The target is a DUF4286 family protein from Bacteroidota: MIIERNVFQLRFGTAKESIQIWKEILDEAKKSNMHTPEIRLLTDISGRAYTLVMEIHLKSFTDINPKNTLWVSSPRFQELYRKFVPLCESAVREYYKIEQLI

The starting binder is an antibody Fv: VH: QVHLQQSGAELMKPGASVKISCKATGYTDNLDYYEWVKQRPGHGLEWLGEIDLSIGLIHYNEKFKGKATFTTDTSSNTAYMQLSSLTSEDSAVYYCSRRDYFLFDDYWGQGTSVTVSS VL: DIVMTQATPSIPVTPGESVSISCRSNKSLLDSNGILYLYWFLQRPGQSPRLLIFRGLYRASGVPDRFSGSGSGTAFTLRISRVEAADVGIYFCLQELGDYHTFGAGTKLELK

The predicted pose of the binder on its target:
Amino acid sequence: MIIERNVFQLRFGTAKESIQIWKEILDEAKKSNMHTPEIRLLTDISGRAYTLVMEIHLKSFTDINPKNTLWVSSPRFQELYRKFVPLCESAVREYYKIEQLI
Amino acid sequence: QVHLQQSGAELMKPGASVKISCKATGYTDNLDYYEWVKQRPGHGLEWLGEIDLSIGLIHYNEKFKGKATFTTDTSSNTAYMQLSSLTSEDSAVYYCSRRDYFLFDDYWGQGTSVTVSS
Amino acid sequence: DIVMTQATPSIPVTPGESVSISCRSNKSLLDSNGILYLYWFLQRPGQSPRLLIFRGLYRASGVPDRFSGSGSGTAFTLRISRVEAADVGIYFCLQELGDYHTFGAGTKLELK
């Protein structure tokens, strides 16, 4: 099991709008008849302020090819993500292997 | 707006090395990836490989492994490709492209002509 | 290696006509998740390539709706309704399923 973590540093004052856009993105993904991986949307409680994290749970490394993400192909996702980009100061994508769950 | 500016044309001797730059301006993050493409007259387009900016993973086309070397400089938002041990078969136009990880907007440099003369 | 074949090197067209450009692969480009790893590019004379269609079916940003992609498995079609003079150039298909990506040889669209 692999976690893809997309860590977005948001511009000051844009957190509420950014979260709303991402909630709408995820609502549209859930409504589709596409296979949607488990996704977590997180914000900072401590640490660097204005941090939005979107985690995708993947079965294997063969799933980390960025072109394997079917749900991002939709026109609605493209529209919403394009609205999000200017609210973002920087972004990093990270991958973690889940070694054990209890 | 993202724009990719490549370095200028190169006239090279056989056996030399050349380094082509591709400077991105506009949106700057490491979620994207770069690709390099070779075009010779009569040979169409050949994919040389890609660089995933987020994890630093470089994936070469096996046919060009050892010929092409990809590097990046995040502080200057510039991708580089070095071609080594140049031969006449390396004479081509070389393109860089950059594609957003989540958006399927692609951006292409203007191309860099490399000519290897005998 | 996944080999991409564009059997027709050139298609002459009259403005206002509709045209179809074919591409096929020696292996299926459809994965178990329903993703089709096929892309179409246009290279106009003297210009860099431009993405037209991603994942076989979806138009890239700014591409007119008179362009459409179709196909499944190993056979693919780019359709251009009501061809315009600005549509001349070389159309390439690309596969992105394999360990490395490969282009078709291209199909040149020319005005009659």
């Amino acid at each position: 099991m692999i976690i893809e973590r997309n860590v977005f540093q948001l511009r000051f004052g844009t957190a509420k709008e950014s979260i709303q856009i991402w909630k709408e993105i995820l609502d549209e993904a859930k409504k589709s008849n596409m296979h949607t991986p488990e996704i977590r949307l997180l914000t900072d409680i401590s640490g660097r302020a204005y941090t939005l994290v979107m985690e995708i749970h993947l079965k294997s490394f063969t799933d980390i090819n960025p072109k394997n993400t079917l749900w991002v192909s939709s026109p609605r996702f493209q529209e919403l993500y394009r609205k999000f980009v200017p609210l973002c100061e920087s972004a990093v994508r990270e991958y973690y292997k889940i070694e054990q769950l209890i | 707006q993202v724009h990719l500016q490549q370095s200028g044309a190169e006239l090279m001797k056989p056996g030399a090395s050349v380094k082509i730059s591709c400077k991105a301006t506009g949106y700057t993050d490491n979620l994207d990836y770069y690709e390099w493409v070779k075009q010779r007259p009569g040979h169409g387009l050949e994919w040389l490989g890609e660089i995933d900016l987020s994890i630093g993973l470089i994936h070469y086309n096996e046919k060009f492994k050892g010929k092409a070397t990809f590097t990046t400089d995040t502080s200057s938002n510039t991708a580089y490709m070095q071609l080594s041990s140049l031969t006449s078969e390396d004479s081509a136009v070389y393109y860089c492209s950059r594609r957003d990880y989540f958006l399927f907007d692609d951006y292409w440099g203007q191309g860099t002509s490399v000519t290897v003369s005998s | 290696d996944i080999v991409m074949t564009q059997a027709t090197p050139s298609i002459p067209v009259t403005p206002g006509e509709s045209v179809s450009i074919s591409c096929r692969s020696n292996k299926s480009l459809l994965d178990s998740n329903g993703i089709l790893y096929l892309y179409w590019f246009l290279q106009r004379p003297g210009q860099s390539p431009r993405l037209l269609i991603f994942r076989g079916l979806y138009r890239a940003s700014g591409v007119p709706d008179r362009f459409s992609g179709s196909g499944s498995g190993t056979a693919f079609t780019l359709r251009i309704s009501r061809v315009e003079a600005a549509d001349v150039g070389i159309y390439f298909c690309l596969q992105e399923l394999g360990d490395y990506h490969t282009f078709g040889a291209g199909t040149k669209l020319e005005l009659k």

All structures and binding outcomes here are computed predictions, not laboratory measurements.

Which way does predicted binding move with asparagine in place of H:Tyr101, valine in place of H:Phe102 and glutamine in place of L:Ser61? (H: and L: mark the binder's heavy and light chains, each numbered sequentially; unprefixed residues are the target's.) H:Tyr101 hydrogen-bonds to Glu4 and Tyr95, H:Phe102 sits among Met54, Val72, Phe77 and Tyr81, and L:Ser61 grazes Arg82.

Downward. The glutamine bonds to Arg82, but asparagine loses both tyrosine bonds and valine reaches less of the pocket, probably outweighing that gain. The starting design remains the parent, the running best.

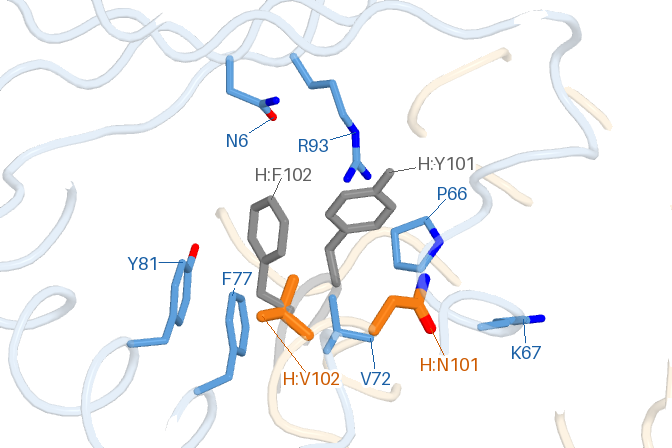
Valine at H:102 and asparagine at H:101 near Pro66, Phe77 and Tyr81, with old side chains gray, new ones orange and target residues blue. Throughout, dashed lines are the polar contacts of just the one model drawn; the discussion ignores those that don't recur across predictions.

What affinity change is expected from valine in place of H:Leu31 and tyrosine in place of both H:Leu103 and H:Phe104? H:Leu31 lies along the Ala91–Arg93 strand, while the other two meet Gln78.

A large decrease. No reliable pose emerges, so contacts cannot explain it.

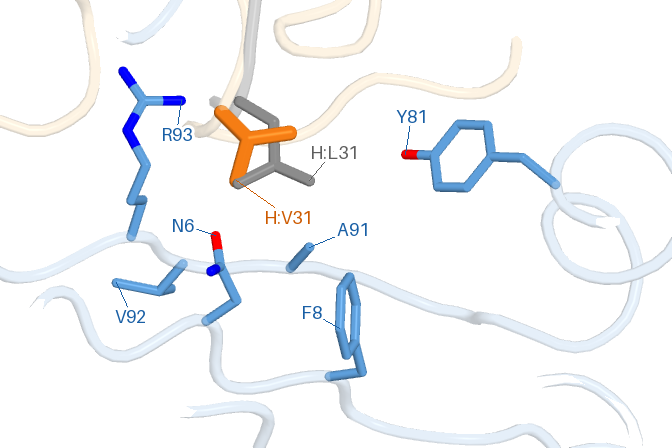
Valine at H:31, with Ala91, Val92 and Arg93.

With phenylalanine in place of H:Asp29, tryptophan in place of H:Phe102 and serine in place of L:Asp31, how well does the antibody bind? H:Phe102 occupies the pocket, while the aspartates only brush Ala91 and Asn68, respectively.

Probably better, and this becomes the parent. H:Phe29 covers Val85, Cys88, Ser90 and Ala91, the tryptophan reaches Trp22 and hydrogen-bonds to Thr69, and the serine makes no lasting contact. Burying more nonpolar surface plausibly helps, though neither ring can be credited alone.

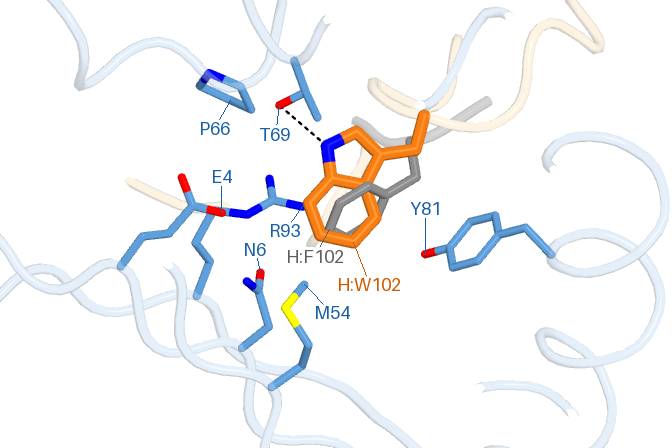
Tryptophan at H:102, with Met54, Thr69 and Tyr81.

Where does modelled binding go with glutamine in place of H:Asp100, glutamate in place of H:Tyr101 and valine in place of L:Ile35? In this parent, the aspartate skims Tyr81, the tyrosine rests on Pro66 and Lys67, and the isoleucine touches Asn68 and Leu70.

It stays roughly flat, and the parent stands. Glutamine has no stable partner, valine keeps both contacts, and glutamate forms a salt bridge with Arg93 that may offset the lost ring.

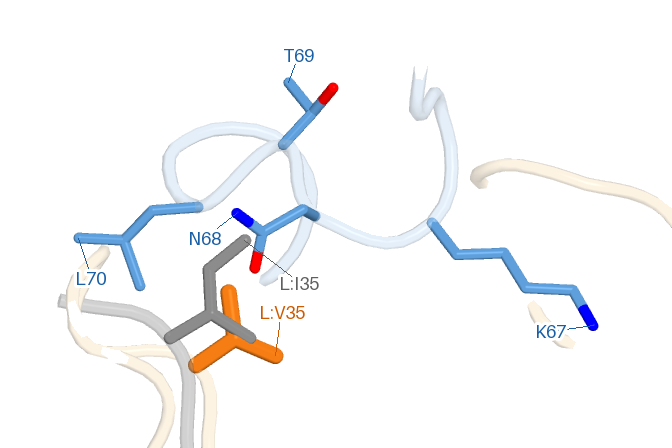
Valine at L:35, with Asn68 and Leu70.

What is the expected effect of proline in place of H:Phe29, glutamine in place of H:Leu103 and glutamate in place of H:Asp105? The phenylalanine covers the Val85 patch, the leucine leans on Tyr81 and Arg82, and the aspartate pairs with Arg82.

A steep drop in predicted affinity. Proline misses Cys88 and Ser90, glutamine keeps Tyr81, and glutamate loses the salt bridge despite its matching charge. H:Leu31 also loses its strand packing, so the damage is probably shared.

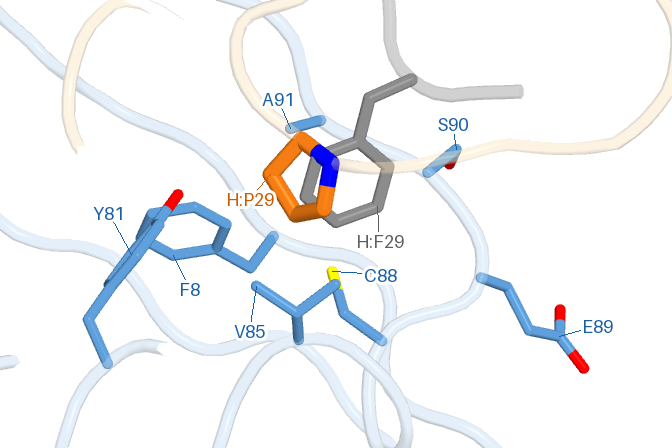
Proline at H:29, with Val85, Cys88 and Ala91.

How does the binder fare with isoleucine in place of H:Leu31, lysine in place of L:Tyr37 and methionine in place of L:Tyr58? The leucine contacts Ala91 through Arg93, L:Tyr37 hydrogen-bonds to Asn68, and L:Tyr58 lies against Ser73 and Pro75.

It is predicted to bind far better, and all three edits carry forward. Isoleucine adds a backbone hydrogen bond to Arg93, lysine keeps the Asn68 bond, and methionine retains Pro75. H:Asp52 also regains a salt bridge to Arg93. A better fit along the strand may contribute, but no edit is isolated.

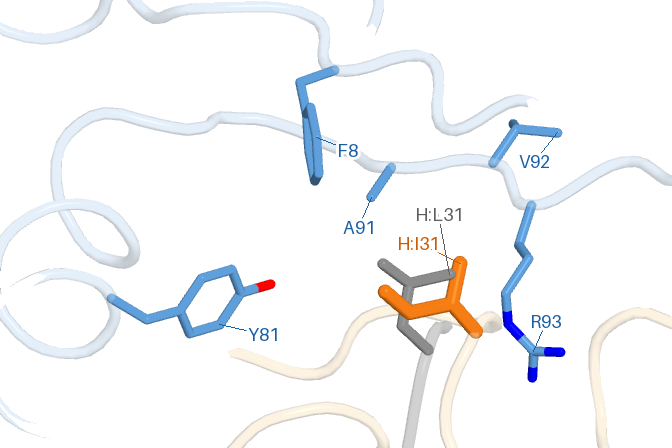
Isoleucine at H:31, with Ala91, Val92 and Arg93.

Which direction does computed binding take with alanine in place of H:Ser54, valine in place of H:Ile55 and arginine in place of H:Tyr101? The first two touch Arg93 and Tyr95, respectively, and the tyrosine now hydrogen-bonds to Glu4, Tyr95 and the Ile64 backbone.

Sharply downward. The smaller residues keep their partners, but arginine gives up those bonds and puts a positive charge beside Arg93, which likely repels it.

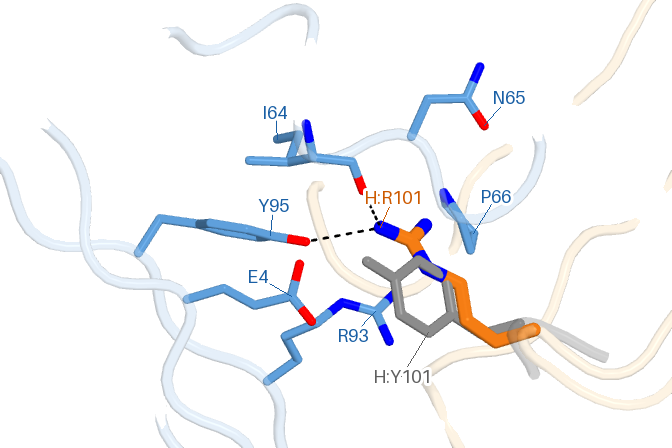
Arginine at H:101, with Glu4, Arg93 and Tyr95.

What should happen to affinity with valine in place of H:Ile31, arginine in place of H:Ser54 and threonine in place of H:Asp105? The isoleucine and serine both meet Arg93, and the aspartate pairs with Arg82.

A large predicted decrease. The antibody shifts, with arginine reaching Ile64, Pro66 and Tyr95 while valine and threonine hold nothing steadily. Losing both the strand grip and the Arg82 salt bridge is a plausible cause.

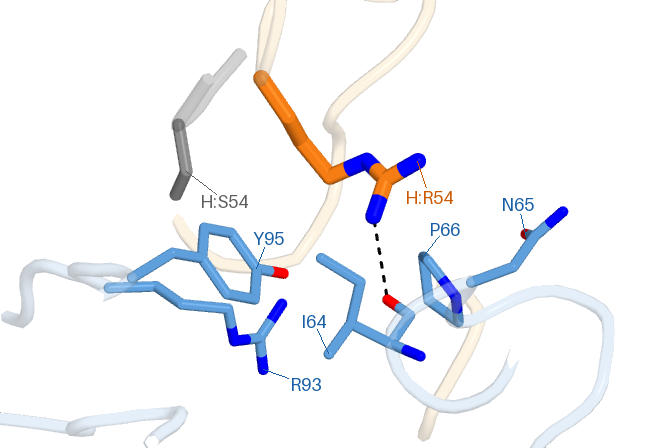
Arginine at H:54, with Ile64, Pro66 and Tyr95.

How well does it bind with aspartate in place of H:Ile31, tryptophan in place of H:Asp105 and tyrosine in place of L:Ile35? These positions hold the Ala91 strand, Arg82 and the Asn68–Leu70 stretch, respectively.

Much less well, by prediction. The pose is too uncertain to read, though charging a nonpolar contact and removing a salt bridge could both hurt.

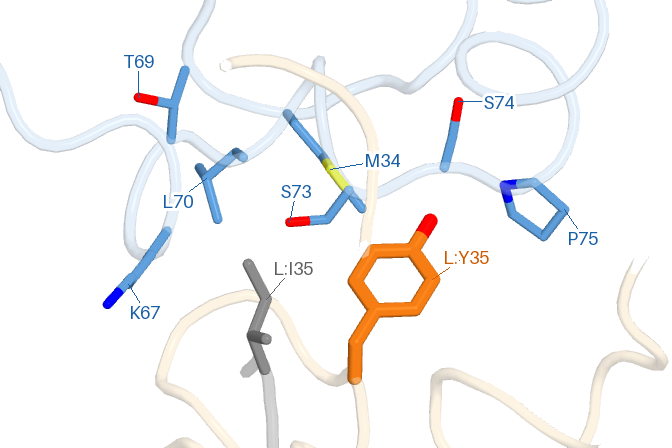
Tyrosine at L:35, with Lys67, Thr69 and Leu70.

How does predicted binding move with valine in place of both H:Phe29 and H:Ile31, and phenylalanine in place of H:Tyr101? The first two flank Ala91, while the tyrosine bonds to Glu4, Ile64 and Tyr95.

Far downward. H:Val31 keeps its strand contacts here, but H:Val29 loses Val85 and Cys88, and phenylalanine, lacking a hydroxyl, makes none of the tyrosine's bonds. Either loss could matter.

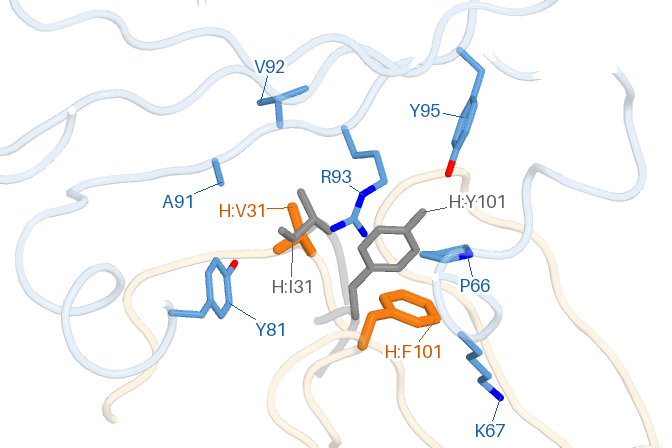
Phenylalanine at H:101 and valine at H:31, with Pro66, Ala91 and Arg93.

What is the expected affinity change with phenylalanine in place of H:Asp52, proline in place of H:Trp102 and threonine in place of L:Ile35? The aspartate pairs with Arg93, the tryptophan fills the pocket, and the isoleucine spans Asn68 to Leu70.

A large fall. In a shifted pose, phenylalanine finds no steady partner, proline misses Met54 and Ile56, and threonine keeps only Leu70. An underfilled pocket and a broken salt bridge probably both contribute.

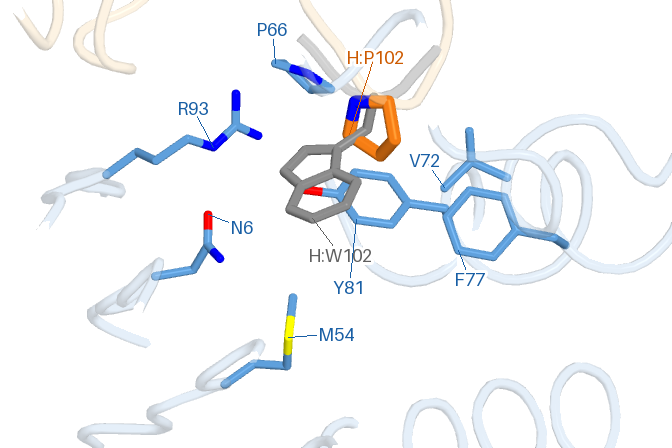
Proline at H:102, with Met54, Phe77 and Tyr81.

How good is binding with serine in place of H:Phe104, threonine in place of L:Ile35 and histidine in place of L:Arg55? The phenylalanine touches Lys67, Ser73 and Gln78, the isoleucine lies along Asn68 to Leu70, and the arginine hydrogen-bonds to Ser73.

Predicted to be weaker than before. All three replacements make hydrogen bonds, to Gln78, Asn68 and Ser73 respectively, but these apparently do not repay the lost aromatic packing.

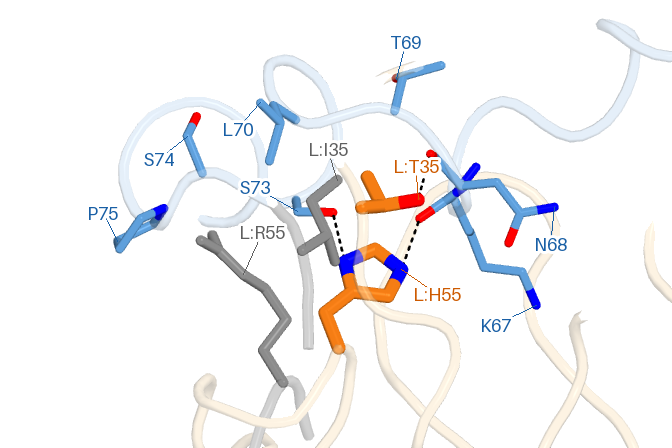
Threonine at L:35 and histidine at L:55, with Asn68, Leu70 and Ser73.

Which way does modelled binding go with alanine in place of H:Asp32, leucine in place of H:Ile55 and glutamate in place of H:Tyr101? The aspartate has no regular target partner, the isoleucine touches Tyr95, and the tyrosine holds its hydrogen-bond network.

Steeply downward. Alanine and leucine change little locally. Glutamate again pairs with Arg93, but H:Asp52 and H:Ile31 lose their bonds to that arginine. Glutamate may have been tolerated earlier because that parent had less to lose here.

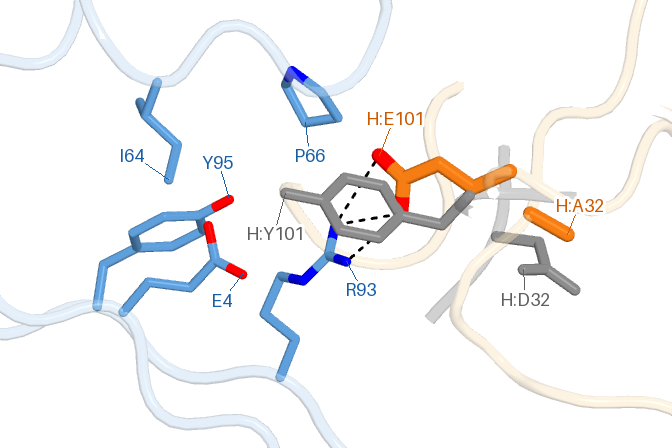
Glutamate at H:101 and alanine at H:32, with Glu4, Arg93 and Tyr95.

What affinity change is predicted for leucine in place of H:Ile55, phenylalanine in place of L:Arg55 and arginine in place of L:Met58? The old residues meet Tyr95, Ser73 and Pro75, respectively.

None to speak of, so the parent stays. Leucine keeps Tyr95, phenylalanine rests on Ser73, and the new arginine bonds to the Ser73 backbone, perhaps standing in for the old one.

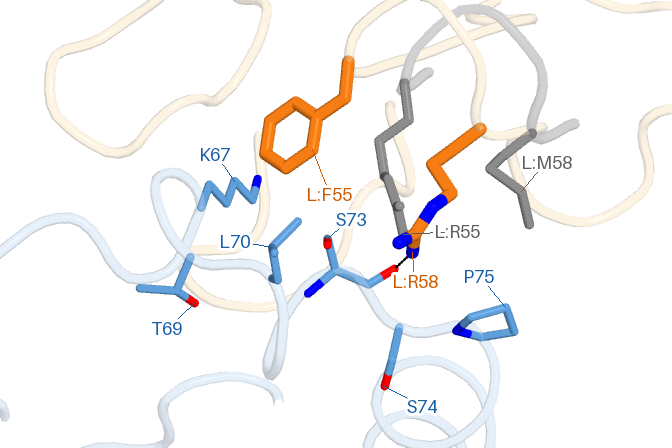
Phenylalanine at L:55 and arginine at L:58, with Ser73 and Pro75.

How well does the antibody bind with glycine in place of H:Ser54, isoleucine in place of H:Tyr101 and lysine in place of L:Ser61? H:Ser54 touches Arg93, the tyrosine links Glu4, Ile64 and Tyr95, and L:Ser61 just reaches Arg82.

Far less well, the prediction says. Glycine scarcely meets Arg93, isoleucine touches Pro66 and Lys67 without the tyrosine's bonds, and lysine sits close to Arg82. Lost bonds and charge repulsion are likely causes.

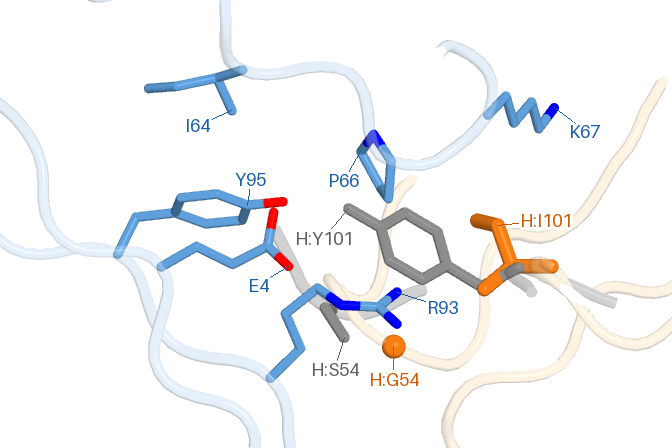
Isoleucine at H:101 and glycine at H:54, with Pro66, Lys67 and Arg93.

The best design comes from the sixth trial and is predicted to bind far better than the start. It carries H:Phe29, H:Ile31, H:Trp102, L:Ser31, L:Lys37 and L:Met58: VH: QVHLQQSGAELMKPGASVKISCKATGYTFNIDYYEWVKQRPGHGLEWLGEIDLSIGLIHYNEKFKGKATFTTDTSSNTAYMQLSSLTSEDSAVYYCSRRDYWLFDDYWGQGTSVTVSS VL: DIVMTQATPSIPVTPGESVSISCRSNKSLLSSNGILKLYWFLQRPGQSPRLLIFRGLMRASGVPDRFSGSGSGTAFTLRISRVEAADVGIYFCLQELGDYHTFGAGTKLELK

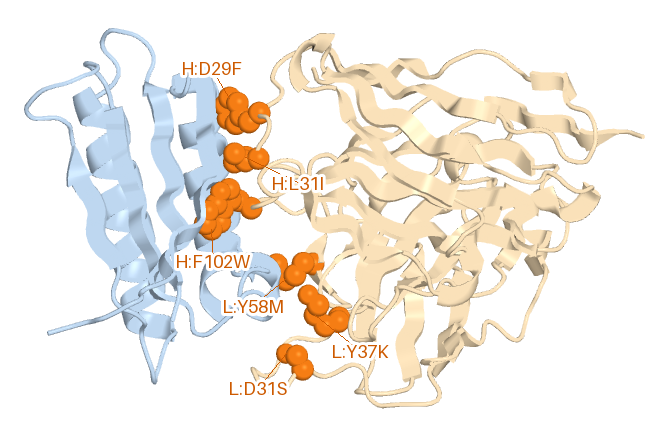
The final complex, with the target pale blue, the binder pale orange and side chains changed from the start as orange spheres.

Since the edits came in groups, the lessons for each position are inferences. The predictions favor large aromatics at H:102, in the pocket lined by Met54, Phe77 and Tyr81, and at H:29, over Val85 and Cys88. They favor isoleucine at H:31 along the strand, nonpolar bulk at H:103 and H:104, and tyrosine at H:101, which both packs and hydrogen-bonds. Aspartates at H:52 and H:105 complement Arg93 and Arg82, while H:55, L:55 and L:58 appear more forgiving.

The things to avoid are shrinking the nonpolar anchors, breaking the tyrosine's network or those salt bridges, and placing positive charge beside the target's Arg82 and Arg93.